# Minibinder design against a DUF3052 domain-containing protein

Target, a DUF3052 domain-containing protein from a Vulcanimicrobiota bacterium: MKRGFRVAVIGGPRDFRRVLGALPSSARLTSRLTTAMAMIIAFAPRASALERSFARWKRALAMNGSLWICWPKRTSANASDIDENAVRRCALAHGLVDVKVCAIDATWSGLKCVYRLADRT

Starting binder: MKLKEDLEELLFFSALGLEEISFDQPFDEEEEKKEFKKFKKILKKGGYKFVKKMKRPNDRPGYSVIKFKRVKPFNKKEIKEEIKKL

A model of the two together, with the target as the first chain:
């Protein structure tokens, strides 16, 4: 990873940082959004949280950066009115595209969103 | 294909226990097919099995979604060794 690689973790489980393990020495983890973030990991516990926050997350994202949106699995105790299709629709409506989906753990799923190649400057 | 970058993301999230992962890949060129074969081989060492390739129904024409499922404990050490070769 390059020097100064900044990763924002917004919301989510209190032990999430501990679960990530050791970061590379070039990576910096923060709970605050700044500018040109290389990676943002944002937890959306319900559709309203996603809708209120998405524009702010996108504004903080570098053109070559990744926005990971995490939501509760349908099978988890935290299940809510948000699902993969809702996250995808929100990303597309804001001009990002999804390129990867993961079952992150027993509780959370994640969708990786990026700027379209044509939109990058 | 962003082989090294995708593997580094896998390591970064490995403690979260990624059960299924999907990738958007262009698969129309011979070089891309060679990269996919290498990627699949490396993921198998990490504990992931190729499941399927699906056409992407959204705004990235010419791309396919490639899905993998974890079938063995994640082998972080093997993935780190493969990244060193790249």
């Amino acid at each position: 990873m390059k020097r100064g690689f900044r990763v924002a973790v917004i919301g989510g489980p209190r032990d999430f940082r501990r679960v990530l393990g050791a970061l590379p020495s070039s990576a910096r983890l923060t709970s605050r959004l700044t500018t040109a973030m290389a990676m943002i990991i944002a937890f959306a516990p319900r559709a309203s949280a996603l809708e209120r926050s998405f524009a702010r997350w996108k504004r903080a994202l570098a053109m070559n950066g990744s926005l990971w949106i995490c939501w509760p699995k349908r099978t988890s105790a935290n299940a809510s009115d948000i699902d993969e299709n809702a996250v995808r629709r929100c990303a597309l409506a804001h001009g990002l595209v999804d390129v990867k989906v993961c079952a992150i753990d027993a509780t959370w799923s994640g969708l990786k969103c990026v700027y379209r190649l044509a939109d990058r400057t | 294909m962003k082989l090294k970058e995708d593997l580094e993301e896998l390591l970064f999230f490995s403690a979260l226990g990624l059960e299924e992962i999907s990738f958007d890949q262009p698969f129309d060129e011979e070089e891309e097919k060679k990269e996919f074969k290498k990627f699949k081989k490396i993921l198998k060492k990490g504990g992931y099995k190729f499941v399927k390739k699906m056409k992407r129904p959204n705004d990235r024409p010419g791309y396919s979604v490639i899905k993998f499922k974890r079938v063995k404990p994640f082998n972080k050490k093997e993935i780190k060794e493969e990244i060193k070769k790249l």

All structures and binding outcomes described here were computed rather than measured.

## Helix 1, the strands and the loop after strand 2

Incorporating E9L in the binder's helix 1 was predicted to reduce affinity. Neither this candidate nor the starting binder could be placed reliably on the target, so contacts offered no explanation. The starting binder remained the parent sequence.

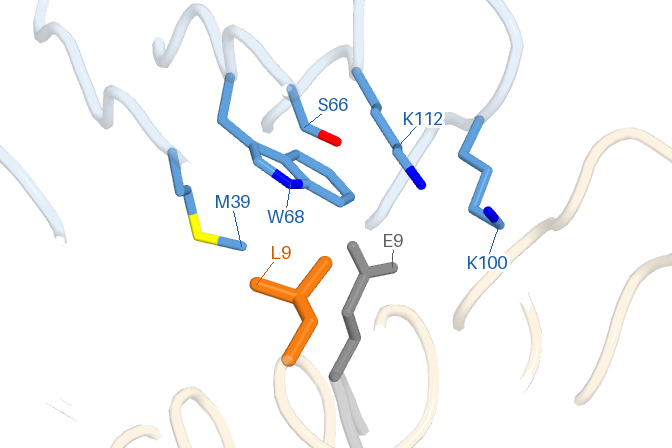
E9L near target Trp68, Lys100 and Lys112, with the old side chain gray, the new one orange and target residues blue. These views use one predicted model apiece and draw its polar contacts as dashes; only those that persist from model to model count as bonds in the text.

Due to E20M and D59N, the predicted interaction was reinforced, and this candidate became the parent sequence. A defined binding mode emerged: Met20 in binder strand 1 formed a backbone hydrogen bond with target Ala103, and Asn59 in the loop after strand 2 grazed target Val97. Shedding negative charge may have helped, but neither replacement was tried alone.

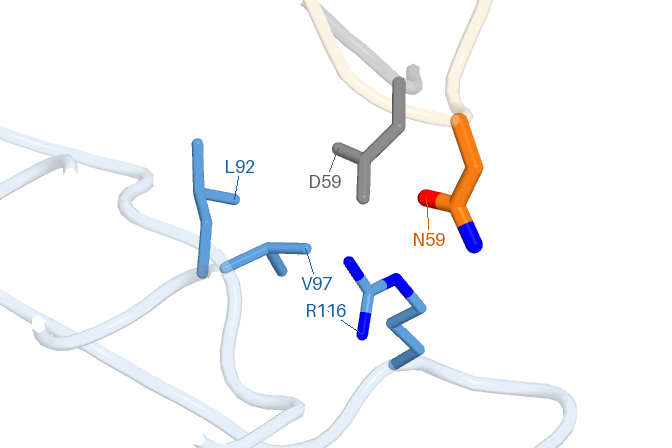
D59N with target Leu92, Val97 and Arg116.

P26I and V65S, in strands 1 and 3, together improved predicted binding and were carried forward. Neither position held a lasting target contact before or after, suggesting an indirect effect. Elsewhere, binder Pro57 settled against target Arg88, while binder Glu8 and Asn58 gained hydrogen bonds to the backbones of target Met1 and Asp98, respectively.

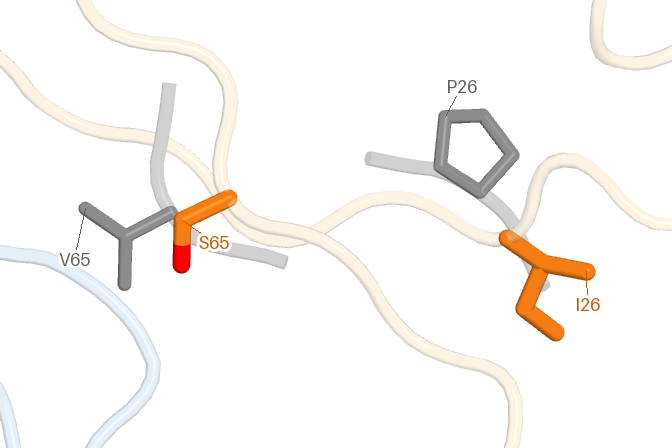
P26I and V65S, with no target residue close enough to draw.

The P57N candidate, set against the parent sequence, was modelled as a roughly equivalent binder and was not kept. The loop proline had rested against target Arg88, whereas asparagine only brushed target Arg88 and Leu92. Close packing here apparently mattered little.

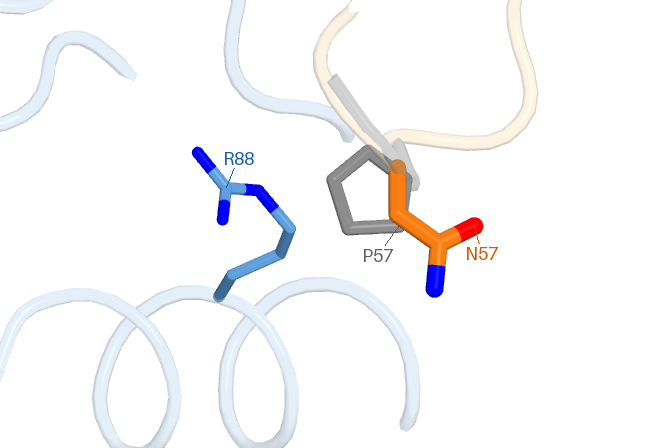
P57N beside target Arg88.

Incorporating M54F in strand 2 was expected to boost affinity, and it joined the parent sequence. Methionine had made no consistent target contact, while phenylalanine lightly touched target Val101. Binder Ser22 gained a hydrogen bond to that valine's backbone, and binder Arg56 bonded to the backbone of target Val99 and packed against target Lys100. Binder Leu18 lost its packing with target Ile104, and binder Asp24 its backbone bond with target Val99. The ring may have helped mainly by reseating nearby segments.

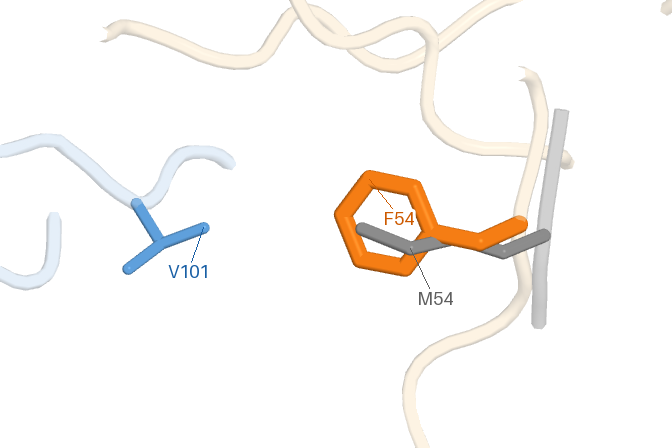
M54F beside target Val101.

## From the end of helix 1 through strand 1

Due to A15W and I21M, the modelled interaction was severely undermined. In the parent sequence, Ala15 had skimmed target Val19, Leu20 and Gly21, and binder Ile21 had lain against target Cys102. The candidate had no dependable placement. Tryptophan may have crowded the helix, although its effect could not be separated from that of the strand replacement.

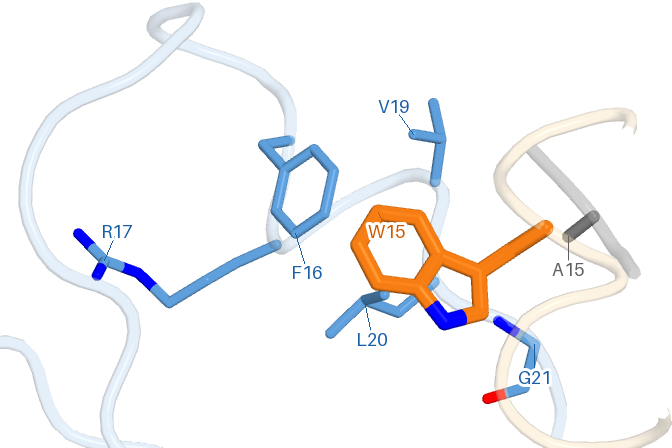
A15W laid onto the parent sequence's pose, near target Val19, Leu20 and Gly21.

L18E, in the loop before strand 1, greatly weakened predicted binding. Leucine had packed against target Cys102 and shared a backbone hydrogen bond with target Ile104, but glutamate leaned on target Ala103 instead. Although binder Phe13 now reached target Ile104, binder Glu9 lost target Trp68 and binder Leu16 lost target Phe16. A charge in this largely nonpolar spot probably disturbed the adjoining helix.

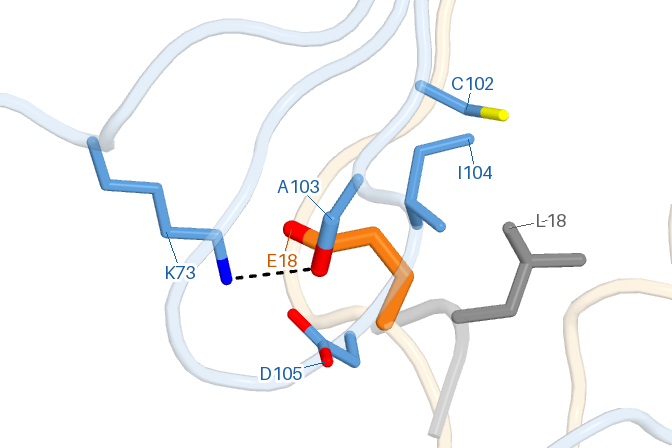
L18E with target Cys102, Ala103 and Ile104.

The D24M candidate, set against the parent sequence, was predicted to be a much weaker binder. Packing at this strand 1 position moved from target Val99 to Lys100. Binder Ser22 and Phe23 made new contacts with target Val101, but the serine lost a hydrogen bond there, and binder Arg56 lost packing with target Arg88 and its bond to the target Asp98 backbone. The longer, uncharged side chain seemed to shift the strand.

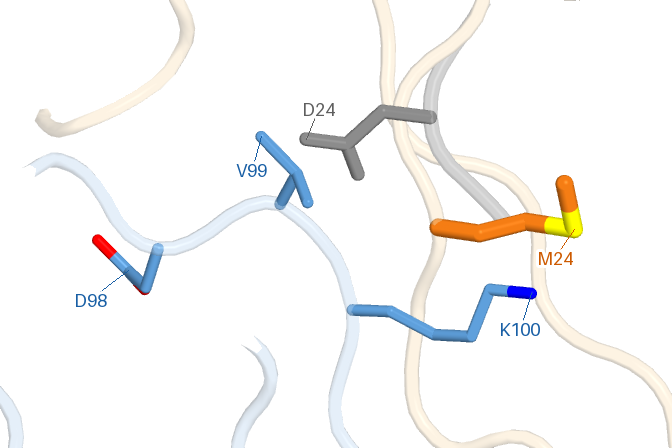
D24M with target Asp98, Val99 and Lys100.

Incorporating Q25V left predicted affinity about the same, and the parent sequence was retained. Neither residue at this strand 1 position steadily engaged the target. Binder Phe13 gained packing with target Ile104 while binder Asn58 lost packing with target Asp98, with no evident net benefit.

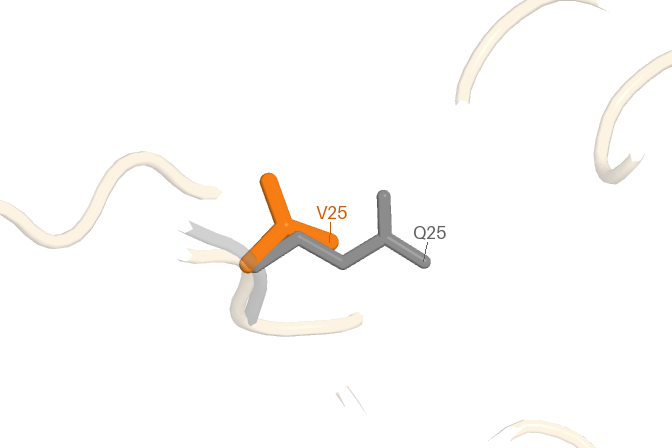
Q25V, with no target residue within drawing range.

## The loop after strand 2, helix 1 and outlying positions

Due to N58W, the computed interaction was strongly undermined. The loop asparagine had nestled against target Val97 and Asp98 and hydrogen-bonded to the latter's backbone. Tryptophan lay against target Arg88 instead. Binder Glu9 and Glu19 lost their hydrogen bonds to target Trp68 and Ala103, respectively, and binder Leu18 left target Cys102. A compact amide probably fitted along the target backbone where a bulky ring could not.

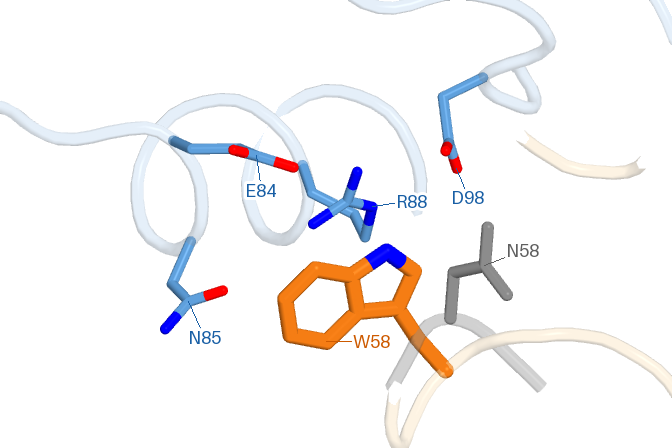
N58W with the old binder laid onto the new pose, near target Glu84, Asn85, Arg88 and Asp98.

E9K and F13L, both in helix 1, sharply weakened predicted binding and left no reliable binding mode. Binder Glu9 had formed salt bridges with target Lys100 and Lys112 and a hydrogen bond with target Trp68. Binder Phe13 had packed against target Ile41 and Trp68. Lysine would face like charges and leucine would offer less surface, so either replacement could have been responsible.

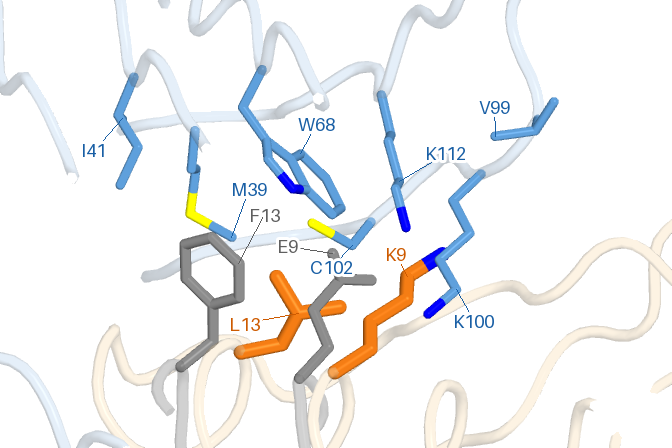
E9K and F13L laid onto the parent sequence's pose, near target Ile41, Trp68, Lys100 and Lys112.

The candidate carrying Q25V and E78K was predicted to bind about as well as the parent sequence and was not adopted. These positions, in strand 1 and helix 3, had no persistent target contact in either design, which may explain why even a charge reversal was tolerated.

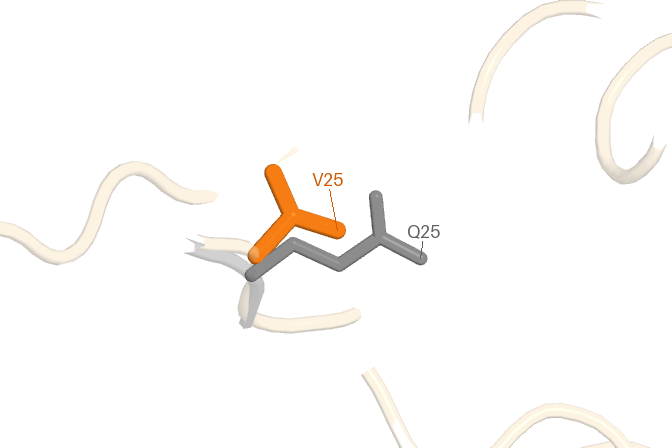
Q25V in the paired candidate, with no target residue near enough to show.

Incorporating F54R was predicted to reduce affinity greatly. Arginine did not maintain phenylalanine's light contact with target Val101, and binder Leu18, Glu19 and Ser22 lost hydrogen bonds to target Ile104, Ala103 and Val101, respectively. With phenylalanine also ahead of methionine, an aromatic ring in strand 2 appeared to support the strand 1 pairing better than a flexible or charged chain.

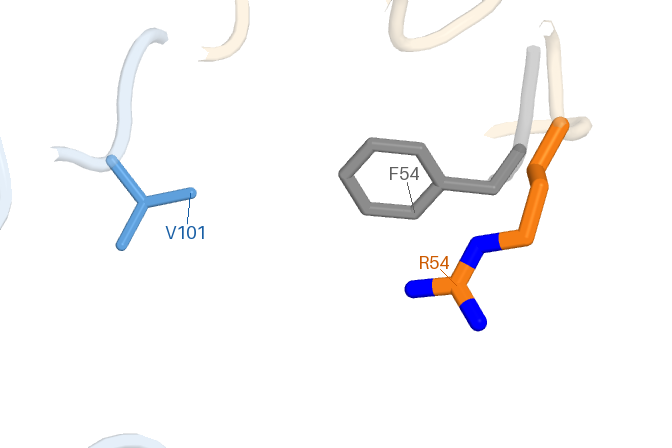
F54R beside target Val101.

## Charged and aromatic side chains across the interface

Due to E9Y, the predicted interaction was heavily undermined. The candidate could not be placed with confidence, whereas glutamate had engaged target Trp68, Lys100 and Lys112. Tyrosine can hydrogen-bond but is larger and uncharged, so this lone replacement suggested that the site favored a carboxylate, consistent with E9L.

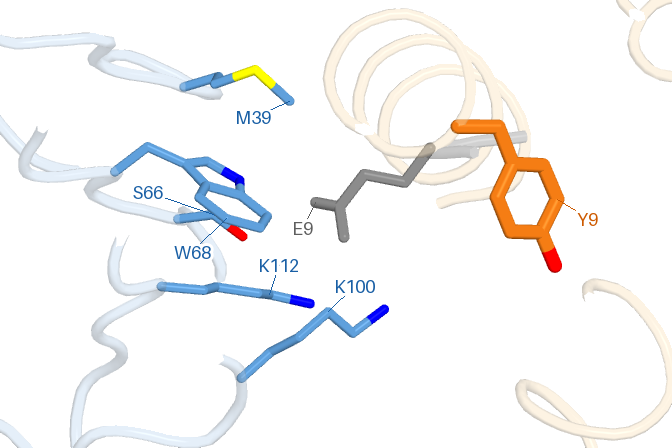
E9Y with target Trp68, Lys100 and Lys112.

E19Q in strand 1 markedly weakened modelled binding. Glutamate had made a salt bridge with target Lys73 and a backbone hydrogen bond with target Ala103, while glutamine held no stable contact. Binder Asp24 and Arg56 also lost contacts with target Val99, and the arginine no longer packed against target Arg88. Because the shape hardly changed, the missing charge was the likely cause.

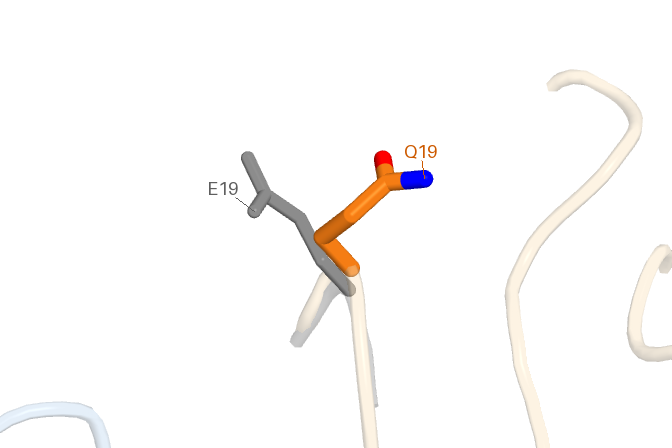
E19Q with the old binder laid onto the new pose and no target residue close enough to draw.

The candidate with E9W and R56Y, set against the parent sequence, was computed to be a far weaker binder, with no trustworthy placement. Besides removing the glutamate that faced the target lysines, it removed binder Arg56. That arginine had formed a salt bridge with target Asp98, bonded to the target backbone at Asp98 and Val99, and packed against target Arg88, Val99 and Lys100. Neutral rings cannot form salt bridges, but each replacement's share of the loss was unresolved.

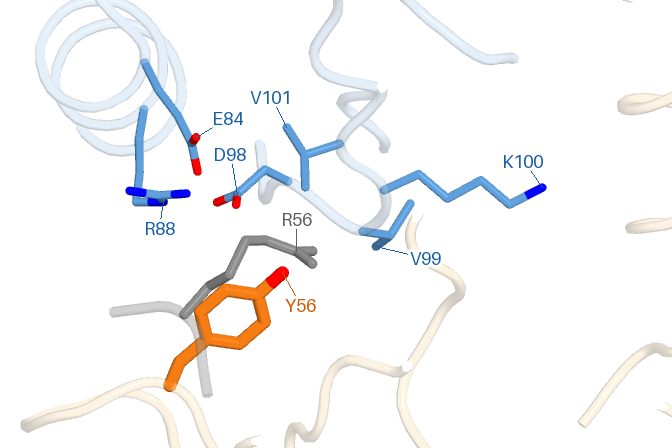
R56Y laid onto the parent sequence's pose, near target Arg88, Asp98, Val99 and Lys100.

Incorporating F13W and F23H was expected to reduce affinity steeply, and the binding mode became uncertain. Binder Phe13 had sat against target Ile41 and Trp68, and binder Phe23 against target Lys100. Tryptophan may have overfilled the helix site, or the smaller, more polar histidine may have packed poorly from strand 1.

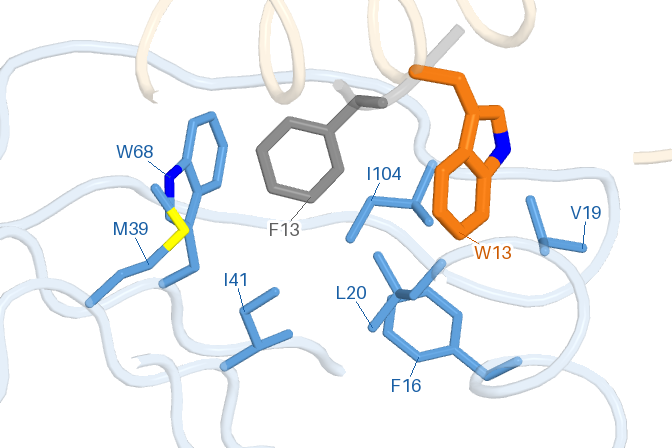
F13W with target Phe16, Ile41, Trp68 and Ile104.

Due to R56N and R60E, the modelled interaction was badly undermined, leaving no well-defined complex. The binder loop gave up both the Arg56 network and Arg60, which had lain across target Val97 and Val99. Shorter side chains and a more negative loop near target Asp98 were plausible causes, though neither replacement was isolated.

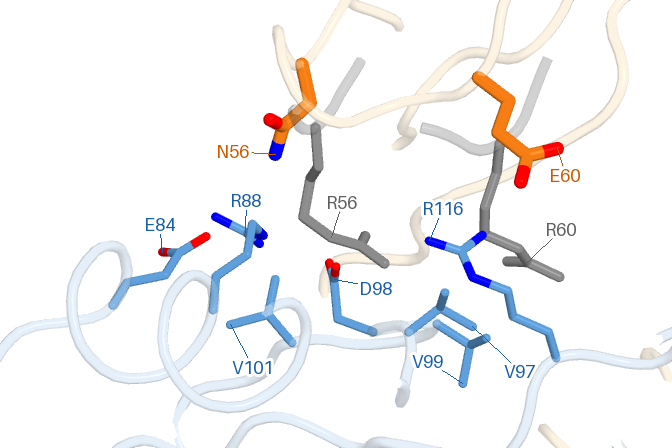
R56N and R60E with target Arg88, Val97, Asp98 and Val99.

## The whole interface

The best design carried E20M, P26I, M54F, D59N and V65S, and was predicted to bind far better than the starting binder, with a confidently modelled interface.

Final binder: MKLKEDLEELLFFSALGLEMISFDQIFDEEEEKKEFKKFKKILKKGGYKFVKKFKRPNNRPGYSSIKFKRVKPFNKKEIKEEIKKL

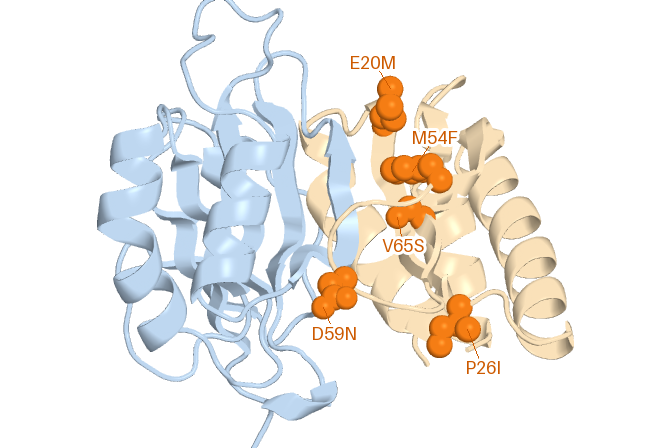
The final complex, with the target pale blue, the binder pale orange and side chains that differ from the start as orange spheres.

The predictions favored a binder whose Leu18, Glu19, Met20 and Ser22 paired backbone to backbone along target Val101 to Ile104. They preferred glutamate at binder position 9, facing target Trp68, Lys100 and Lys112, and at binder position 19, facing target Lys73. Leucine at binder position 18, a short aspartate at 24 and a supporting phenylalanine at 54 also beat the alternatives tried.

In helix 1, binder Phe12, Phe13 and Leu16 covered a nonpolar target patch that included Leu20, Ile41 and Trp68. The binder loop favored a small polar Asn58, with Arg56 and Arg60 reaching target Val97 to Val99. Binder Phe13 and these arginines were changed only in paired replacements, and Phe12 and Leu16 never, so their individual requirements were less certain.

The predictions disfavored removing the charge at binder position 9 or 19, adding charge at 18 or 54, and placing a bulky ring at 9 or 58, and possibly tryptophan at 13 or 15. The replacements tried at binder positions 25, 57 and 78 made little predicted difference.